Design review of a nanobody against an AbiTii domain-containing protein

The target was an AbiTii domain-containing protein from Sphingobacteriaceae, possibly a single domain of it.

Target sequence: MSSNHIFFLQEVINDLIKTDGSIEPALFKLNYFARLIKNQELLDYTDAEINGYKGKEPPGYRKAIATLTVTLQSGAYSQIKEVPISMLEEPFNTHFLYQGVYEGIKVIESMGLKSHKNDSPLIRVDLPLEMIPYIQPAALKLYRSNISIQVVGAMITANANIIIQIPSTVKSKLLAFCMELADHFGYDIEIKSFNEKQTVNNHFVTNYIKNEITNNGDGNVNNTGNDSNLEATIAVKAPD

Starting nanobody: EVQLVESGGGLVQAGGSLRLSCVASGILSGSDAVAWYRQPPGNERDWVATIFRGNPLYADSVKGRFTVSRDNAKNTLYLQMNSLEPEDTATYYCWDQADKIWGQGTLVTVSS

Structure prediction before any mutation:
């Protein structure tokens, strides 16, 4: 049973345009809106941005280009060298190209403050030692010189600039979404009226989120790669 | 504050199957690797299997017989052990690389 509420979209917009505020209040309000209109796509998106991407692939704006470095050992000496990820065997040659940022938005905002204080400029993820057999052939191809060398460790690194950029990107995408909602439904959205045409109205909302917020609208198949997803993405992209 | 609790061990005849579970009391974002190790009686811990970013990795001795999987919703790591051999007898431990913690272990005994 739908309640007869009015959702005040301007309050979300006001949260998003504050120069010194967190975007979390806007995300909570849109999470609430998603519950009122029963839109699972908006609910899942706002929940993931608030609480983090728990085992899910994050959107592209949360992915940074990754670098693979290895520790090479020869006798008593060791050194750190880069190995191009493209030289690894499938699936690692594509799976490690990007380093995702999985944390919720409030944690990311906190990380951005530390970056301004000249903390480490890199995101660093140690690889488990079990990955070494999959890396060593590429490392040997690049660095062998008739001296016995062995990979003894590996790390993925990525530029931490993305930590600062994520909140701005979410803010921009949510503001654009709010303006599109205002154009279609007005700034005072009567939930009862929305829900009287719930299927059509939620089709619009769901498609916007999929095409403009999470999938960037250009046919990216980065998480699934199955044929049905590819065909749907191509159809949406055609008007460009 | 992360704790790991293993279960599912027991006595099984050679050729049998068991499924081990490891439940974590917390989730850390960026915990990229969780693993199973085993300690045969009187021996050191040996690596068994790891899930790294959704990619299962296996020790040679268990390839084709054991399957590791993870249910993120339940914060649980599983080890399906098929075609068990007496040499698989050990205490099985789970390991979380991010927190560098071990569970307390669950005993698996494979009788001939």
């Amino acid at each position: 049973m739908s309640s007869n509420h009015i959702f005040f979209l301007q309050e979300v917009i006001n949260d998003l345009i504050k120069t010194d505020g967190s975007i979390e209040p806007a995300l909570f309000k849109l999470n609430y809106f998603a519950r009122l209109i029963k839109n699972q796509e908006l609910l899942d998106y706002t929940d993931a941005e608030i609480n983090g991407y728990k085992g899910k692939e994050p959107p592209g704006y949360r992915k940074a280009i990754a670098t693979l470095t290895v520790t090479l050992q020869s006798g008593a000496y060791s050194q750190i060298k880069e190995v191009p990820i493209s030289m690894l065997e499938e699936p690692f040659n594509t799976h490690f190209l990007y380093q995702g940022v999985y944390e919720g938005i409030k944690v990311i905002e906190s990380m951005g403050l530390k970056s301004h204080k000249n903390d480490s400029p890199l995101i660093r993820v140690d690889l488990p030692l079990e990955m070494i057999p999959y890396i060593q052939p590429a490392a040997l191809k690049l660095y062998r010189s008739n001296i016995s060398i062995q990979v003894v460790g590996a790390m993925i690194t990525a530029n931490a600039n993305i930590i600062i950029q994520i909140p701005s990107t979410v803010k921009s995408k949510l503001l654009a979404f709010c303006m599109e909602l205002a154009d279609h439904f007005g700034y005072d959205i009567e939930i009862k009226s929305f829900n009287e045409k719930q299927t059509v109205n939620n089709h619009f909302v769901t498609n916007y989120i999929k095409n403009e917020i999470t999938n960037n609208g250009d046919g990216n198949v980065n998480n699934t790669g199955n044929d049905s997803n590819l065909e749907a993405t191509i159809a949406v992209k055609a008007p460009d | 504050e992360v704790q790991l609790v293993e279960s599912g061990g027991g006595l099984v005849q050679a050729g049998g199957s068991l499924r081990l579970s490891c439940v974590a009391s917390g989730i850390l974002s960026g915990s990229d690797a969780v693993a199973w190790y085993r300690q045969p009686p009187g021996n050191e811990r040996d690596w068994v299997a790891t899930i790294f970013r959704g990619n299962p990795l296996y020790a040679d001795s268990v390839k084709g017989r054991f399957t590791v999987s993870r249910d993120n919703a339940k914060n649980t790591l599983y080890l399906q052990m098929n075609s068990l051999e007496p040499e698989d007898t050990a205490t099985y431990y789970c390991w979380d690389q991010a927190d560098k913690i071990w569970g307390q272990g669950t005993l698996v005994t494979v009788s001939s």

The site centred on a hydrophobic patch formed by target Phe92, Phe96, Leu127, Pro128, Met131 and Tyr134, alongside polar Gln99, Asp126 and Glu130. The nanobody met it mainly through CDR2. Residues are numbered sequentially along each chain, not by an antibody scheme. All structures and binding outcomes were computed rather than measured. Each candidate carried substitutions in the best nanobody so far, called the parent.

1. Once phenylalanine 52 was changed to arginine, leucine 57 to aspartate and glutamine 97 to arginine, the predicted interaction with the target was undermined. In the parent, Phe52 lay against target Phe96, Leu127, Pro128 and Met131, Leu57 against Met131 and Tyr134, and Gln97 hydrogen-bonded to the Asp126 backbone. The candidate could not be placed reliably. Charges probably suited the hydrophobic patch poorly, though no single substitution could be blamed.

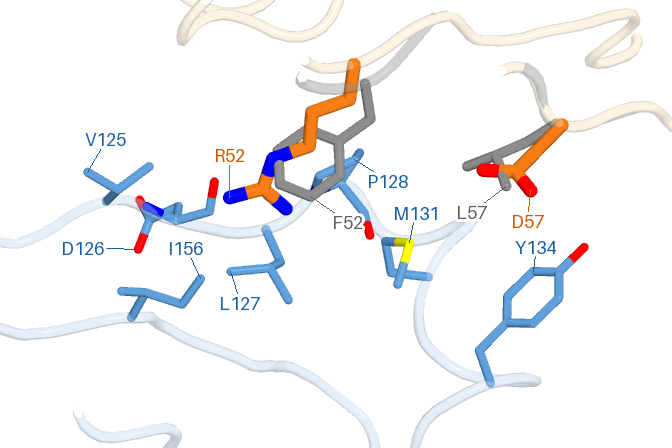
Phenylalanine 52 to arginine and leucine 57 to aspartate, overlaid on the parent's pose, with old side chains gray, new ones orange and target residues, including Leu127, Met131 and Tyr134, blue. Throughout, dashed lines are the polar contacts of just the one model drawn; some don't hold up in repeat predictions, and the text doesn't count them.

2. Predicted affinity following the substitution of asparagine 55 to phenylalanine turned out far higher. At this CDR2 position asparagine had touched target Phe92, whereas the ring reached both Pro91 and Phe92 as the nanobody shifted. A large nonpolar face plausibly covered these residues better than a small amide. This candidate became the parent.

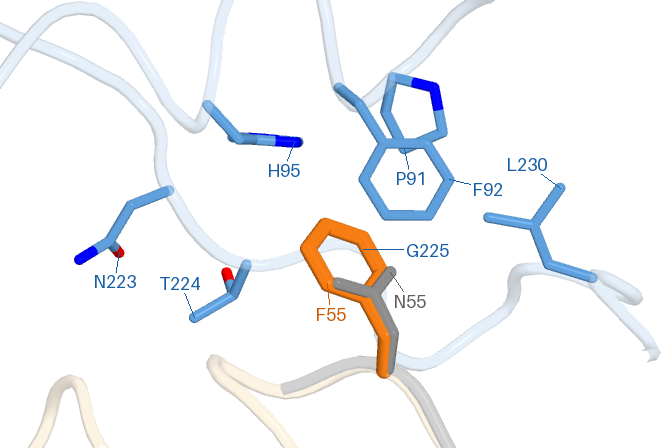
Asparagine 55 to phenylalanine near target Pro91, Phe92 and His95, with the earlier nanobody overlaid on the new pose.

3. Changing glycine 30 to tyrosine, arginine 53 to valine and glutamine 97 to phenylalanine pushed modelled binding sharply downward. Gly30 had no consistent partner, but Arg53 had rested on target Phe96 and hydrogen-bonded to Gln99, while Gln97 bonded to the Asp126 backbone. No dependable complex emerged. Neither valine nor phenylalanine can make side-chain hydrogen bonds, which may have contributed.

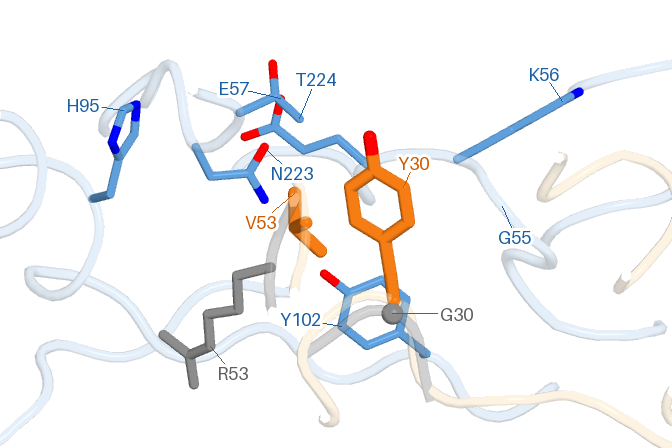
Arginine 53 to valine and glycine 30 to tyrosine, overlaid on the parent's pose near target Gly55, His95 and Tyr102.

4. Once glycine 54 was changed to isoleucine, the predicted interaction stayed about as in the parent, which was retained. Neither residue engaged the target steadily from this CDR2 position. As the pose moved, nanobody Phe52 gained target Val125 and Phe55 gained Phe96, while framework Asn72 lost target Gly55. These changes may have offset one another.

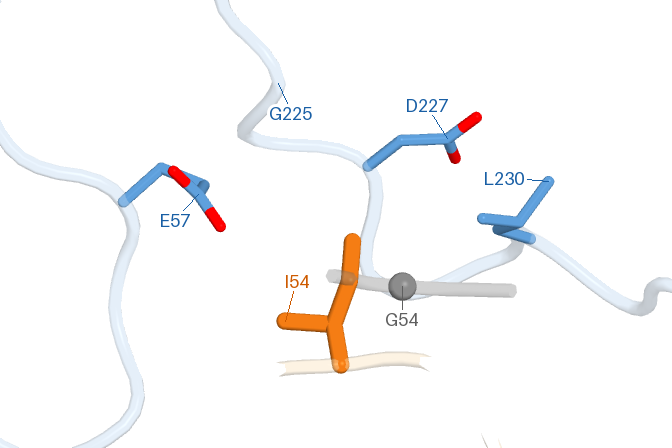
Glycine 54 to isoleucine, with target Glu57, Gly225, Asp227 and Leu230.

5. Computed affinity after changing aspartate 32 to glutamate, arginine 53 to glycine and leucine 57 to isoleucine turned out far lower. Asp32 had only grazed target Val125, whereas Arg53 engaged Phe96 and Gln99, and Leu57 lay against Glu130, Met131 and Tyr134. The candidate's placement was uncertain. Losing the arginine side chain was a plausible cause, as in candidate 3, but was not isolated.

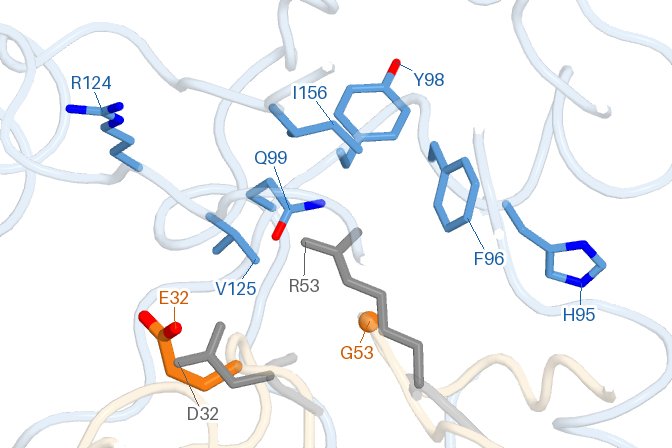
Arginine 53 to glycine and aspartate 32 to glutamate, with target Phe96, Gln99 and Val125.

6. Changing serine 31 to threonine moved predicted binding essentially nowhere. In CDR1, serine had brushed target Gln99, Tyr102 and Val125; threonine settled against Tyr102 in a shifted pose. The added methyl group seemed tolerated without offering an advantage, and the parent was kept.

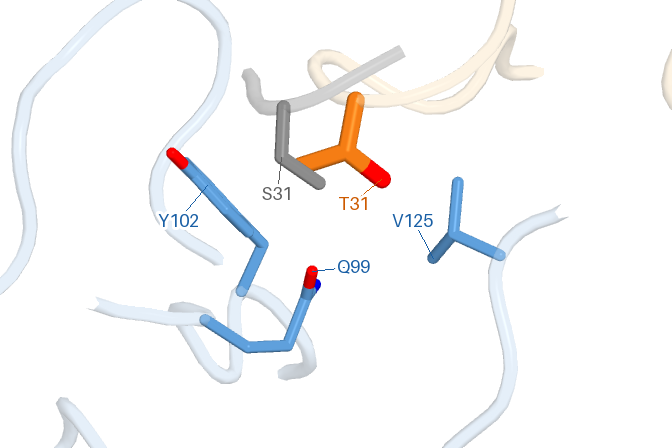
Serine 31 to threonine, with target Gln99, Tyr102 and Val125.

7. Once phenylalanine 55 was changed to leucine, the modelled interaction was weakened. Leucine kept target Pro91 and Phe92 and added His95. The nanobody shifted, its Arg53 gaining a hydrogen bond to the target Tyr98 backbone and its Phe52 losing Met131. The flat ring may have seated CDR2 better than a branched chain, since the added contacts did not compensate for its removal.

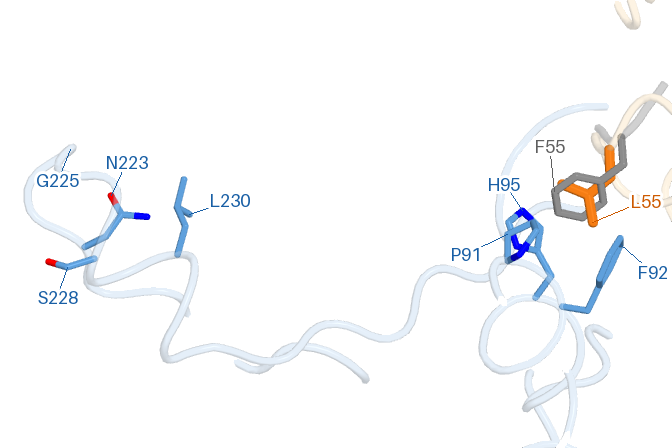
Phenylalanine 55 to leucine, with target Pro91, Phe92 and His95.

8. Predicted affinity after changing glycine 30 to glutamate, proline 56 to threonine and glutamine 97 to asparagine turned out higher. Unlike glycine, Glu30 lay against target Lys54 and Tyr102 and hydrogen-bonded to the Gly55 backbone. Position 56 still had no steady partner, and Asn97 kept the bond to the target Asp126 backbone but gave up Pro128. Nanobody Ser31 also gained a bond to the target Gly100 backbone, while Asp32 and Phe52 closed onto Val125. Broader CDR1 engagement was a plausible explanation, though no substitution was tested alone. All three passed into the new parent.

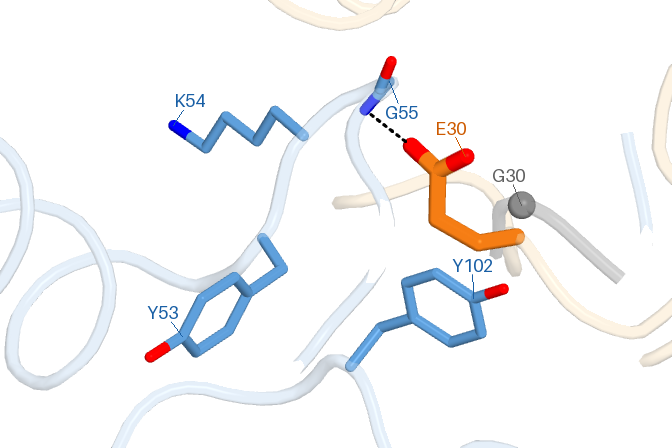
Glycine 30 to glutamate, with target Tyr53, Lys54, Gly55 and Tyr102.

9. Changing phenylalanine 52 to leucine, glycine 54 to alanine and phenylalanine 55 to tryptophan drove expected binding steeply downward. Phe52 had covered target Phe96, Val125, Leu127, Pro128 and Met131, and Phe55 had covered Pro91, Phe92 and His95, while Gly54 made no lasting contact. No trustworthy pose was found. Resizing both aromatic side chains may have spoiled the fit, though alanine could also have constrained the loop.

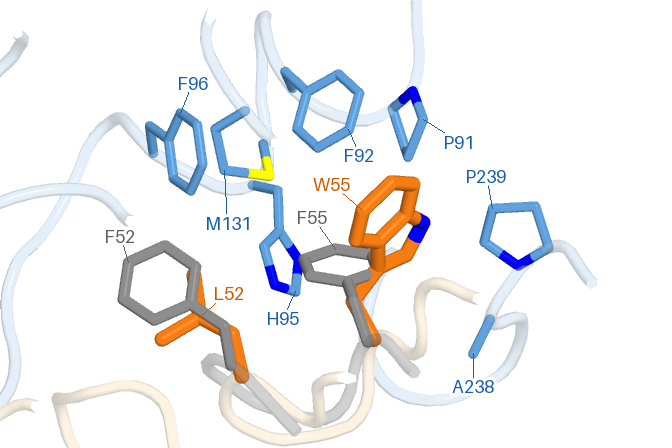
Phenylalanine 55 to tryptophan and phenylalanine 52 to leucine, with target Pro91, Phe92, Phe96 and Met131.

10. Once serine 31 was changed to phenylalanine, threonine 50 to serine and phenylalanine 52 to methionine, the predicted interaction was severely undermined. Ser31 had hydrogen-bonded to target Gln99 and the Gly100 backbone, Thr50 had bonded to Glu130, and Phe52 had occupied the hydrophobic centre. The candidate gave no reliable pose to inspect. Every candidate replacing Phe52 fared poorly, suggesting that the ring mattered, but each carried other substitutions.

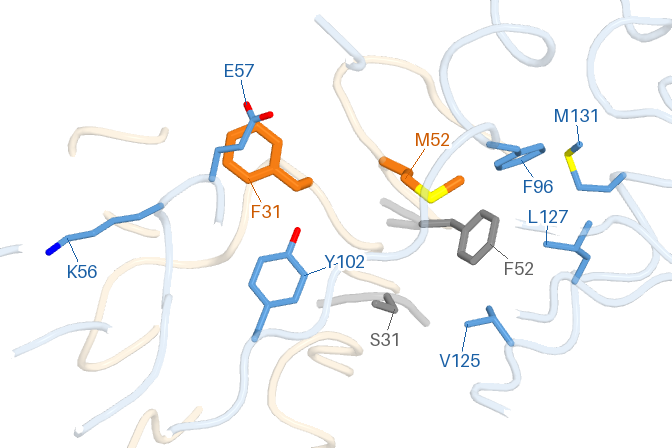
Phenylalanine 52 to methionine and serine 31 to phenylalanine, with target Phe96, Tyr102, Leu127 and Met131.

11. Computed affinity following the substitution of leucine 57 to phenylalanine turned out about unchanged. Both side chains lay against target Glu130, Met131 and Tyr134, although nanobody Ser31 lost its bond to the target Gly100 backbone. This helical surface apparently accepted a larger hydrophobic residue without rewarding it, and leucine was retained.

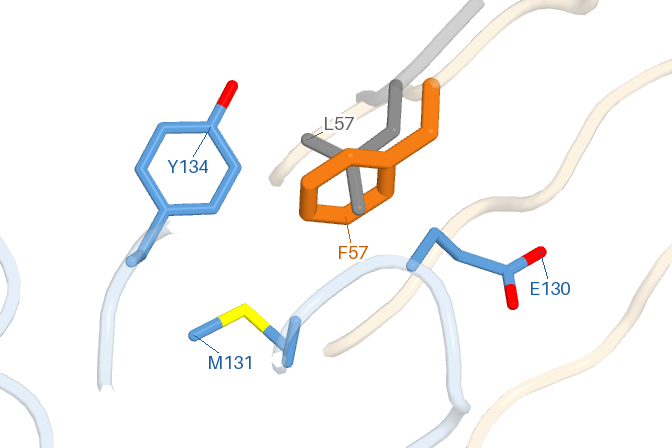
Leucine 57 to phenylalanine, with target Glu130, Met131 and Tyr134.

12. Changing glycine 54 to isoleucine, this time in the parent from candidate 8, pushed predicted binding downward. Where glycine had no stable contact, isoleucine met target Gly55, Lys56, Glu57 and His95, and its backbone hydrogen-bonded to Ser228. Neighbouring Arg53 lost target Phe96. Those largely polar surroundings may have been poor compensation. Because the same substitution was neutral in candidate 4, its cost seemed to depend on the parent.

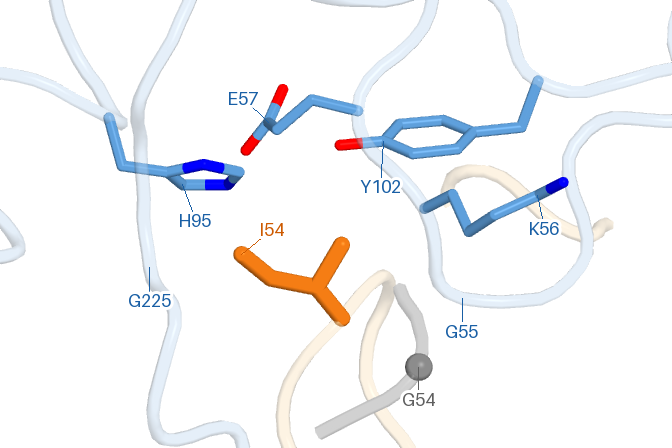
Glycine 54 to isoleucine near target Gly55, Lys56, Glu57 and His95, with the parent overlaid on the new pose.

13. Once serine 31 was changed to isoleucine, aspartate 32 to tyrosine and alanine 98 to asparagine, the modelled interaction was weakened. Position 31 traded hydrogen bonds to target Gln99 and Gly100 for packing against Tyr102 and Val125. Tyr32 stayed on Val125, and Asn98 skimmed Arg124, Val125 and Asp126, where alanine had no regular partner. Nanobody Thr50 and Asn97 gained target Pro128, while Asn72 lost Lys54. The lost hydrogen bonds may have contributed, but the substitutions' effects could not be separated here.

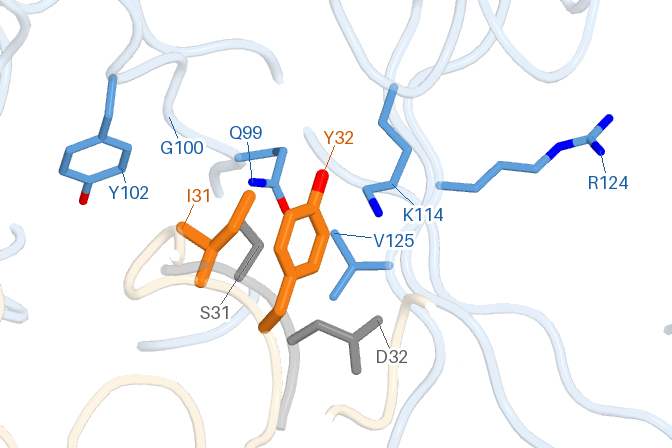
Serine 31 to isoleucine and aspartate 32 to tyrosine near target Gln99, Tyr102 and Val125, with the parent overlaid on the new pose.

14. Predicted affinity following the substitution of leucine 57 to valine turned out lower. Valine kept target Glu130 but no longer reached Met131 or Tyr134. In the shifted pose, nanobody Ile27 gained target Lys54 and Phe55 gained Met131, but Asn97 lost its hydrogen bond and Lys100 its salt bridge to target Asp126. Since phenylalanine had been tolerated, valine was probably too short.

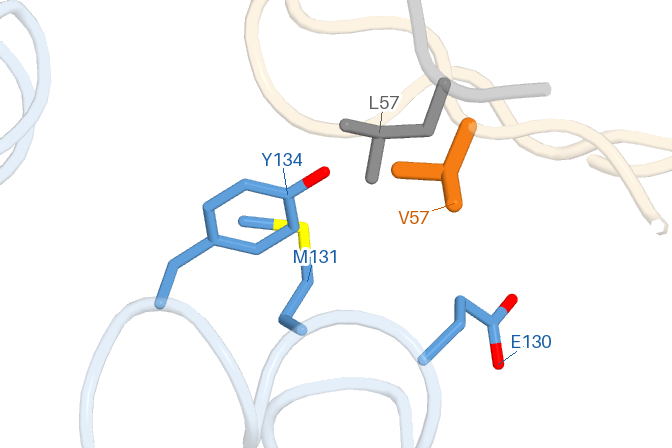
Leucine 57 to valine, with target Glu130, Met131 and Tyr134.

15. Changing aspartate 32 to tyrosine on its own pushed computed binding downward. Both residues touched target Val125. Nanobody Thr50 gained target Pro128, but Glu30 lost Tyr102 and its bond to the Gly55 backbone, and Asn72 lost Lys54. The bulkier residue appeared to disturb nearby CDR1 contacts, and it may also have contributed to the result in candidate 13.

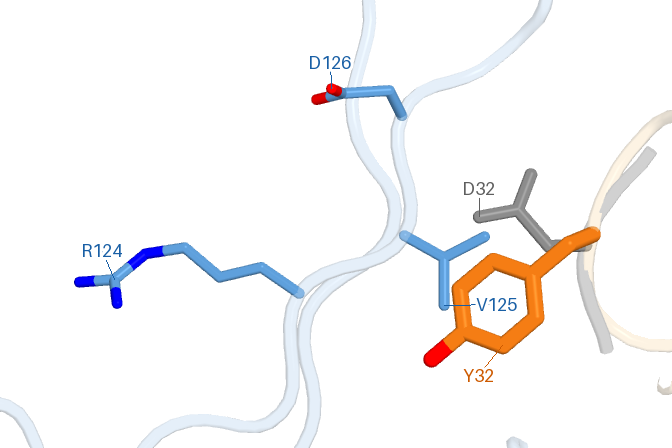
Aspartate 32 to tyrosine, with target Arg124, Val125 and Asp126.

The best design was candidate 8, which combined glycine 30 to glutamate, asparagine 55 to phenylalanine, proline 56 to threonine and glutamine 97 to asparagine. Its predicted binding was far better than that of the starting nanobody, and its interface was modelled with moderate confidence.

Final nanobody: EVQLVESGGGLVQAGGSLRLSCVASGILSESDAVAWYRQPPGNERDWVATIFRGFTLYADSVKGRFTVSRDNAKNTLYLQMNSLEPEDTATYYCWDNADKIWGQGTLVTVSS

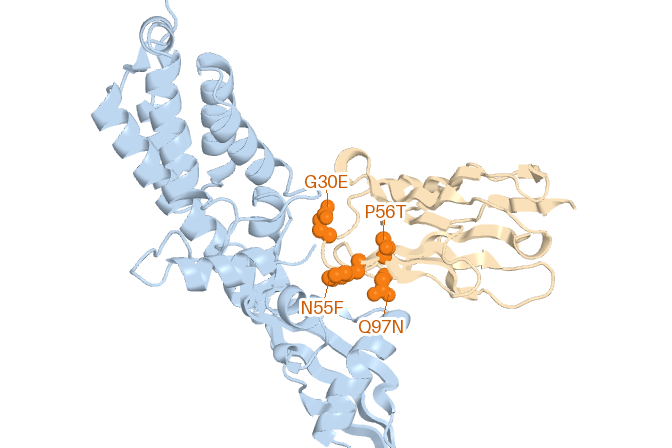
The final complex, with the target pale blue, the nanobody pale orange and side chains differing from the start as orange spheres.

The predictions favored a hydrophobic CDR2 face: phenylalanine at 52 on the central patch, phenylalanine at 55 against target Pro91, Phe92 and His95, and leucine or phenylalanine at 57 to reach Met131 and Tyr134. Single substitutions supported the preferences at 55 and 57, while that at 52 was inferred from combined changes.

Around this face, the favored model placed side chains capable of polar contacts, whose individual contributions were not established. Nanobody Glu30 bonded to target Gly55, Ser31 to Gln99 and Gly100, Arg53 to Gln99, and Trp47 and Thr50 to Glu130, while Asn97 and Lys100 held Asp126. The predictions disfavored leucine at 55, valine at 57 and tyrosine at 32, and gave no reason to enlarge Gly54. Less directly, they argued against removing Arg53 or placing charges on the hydrophobic centre.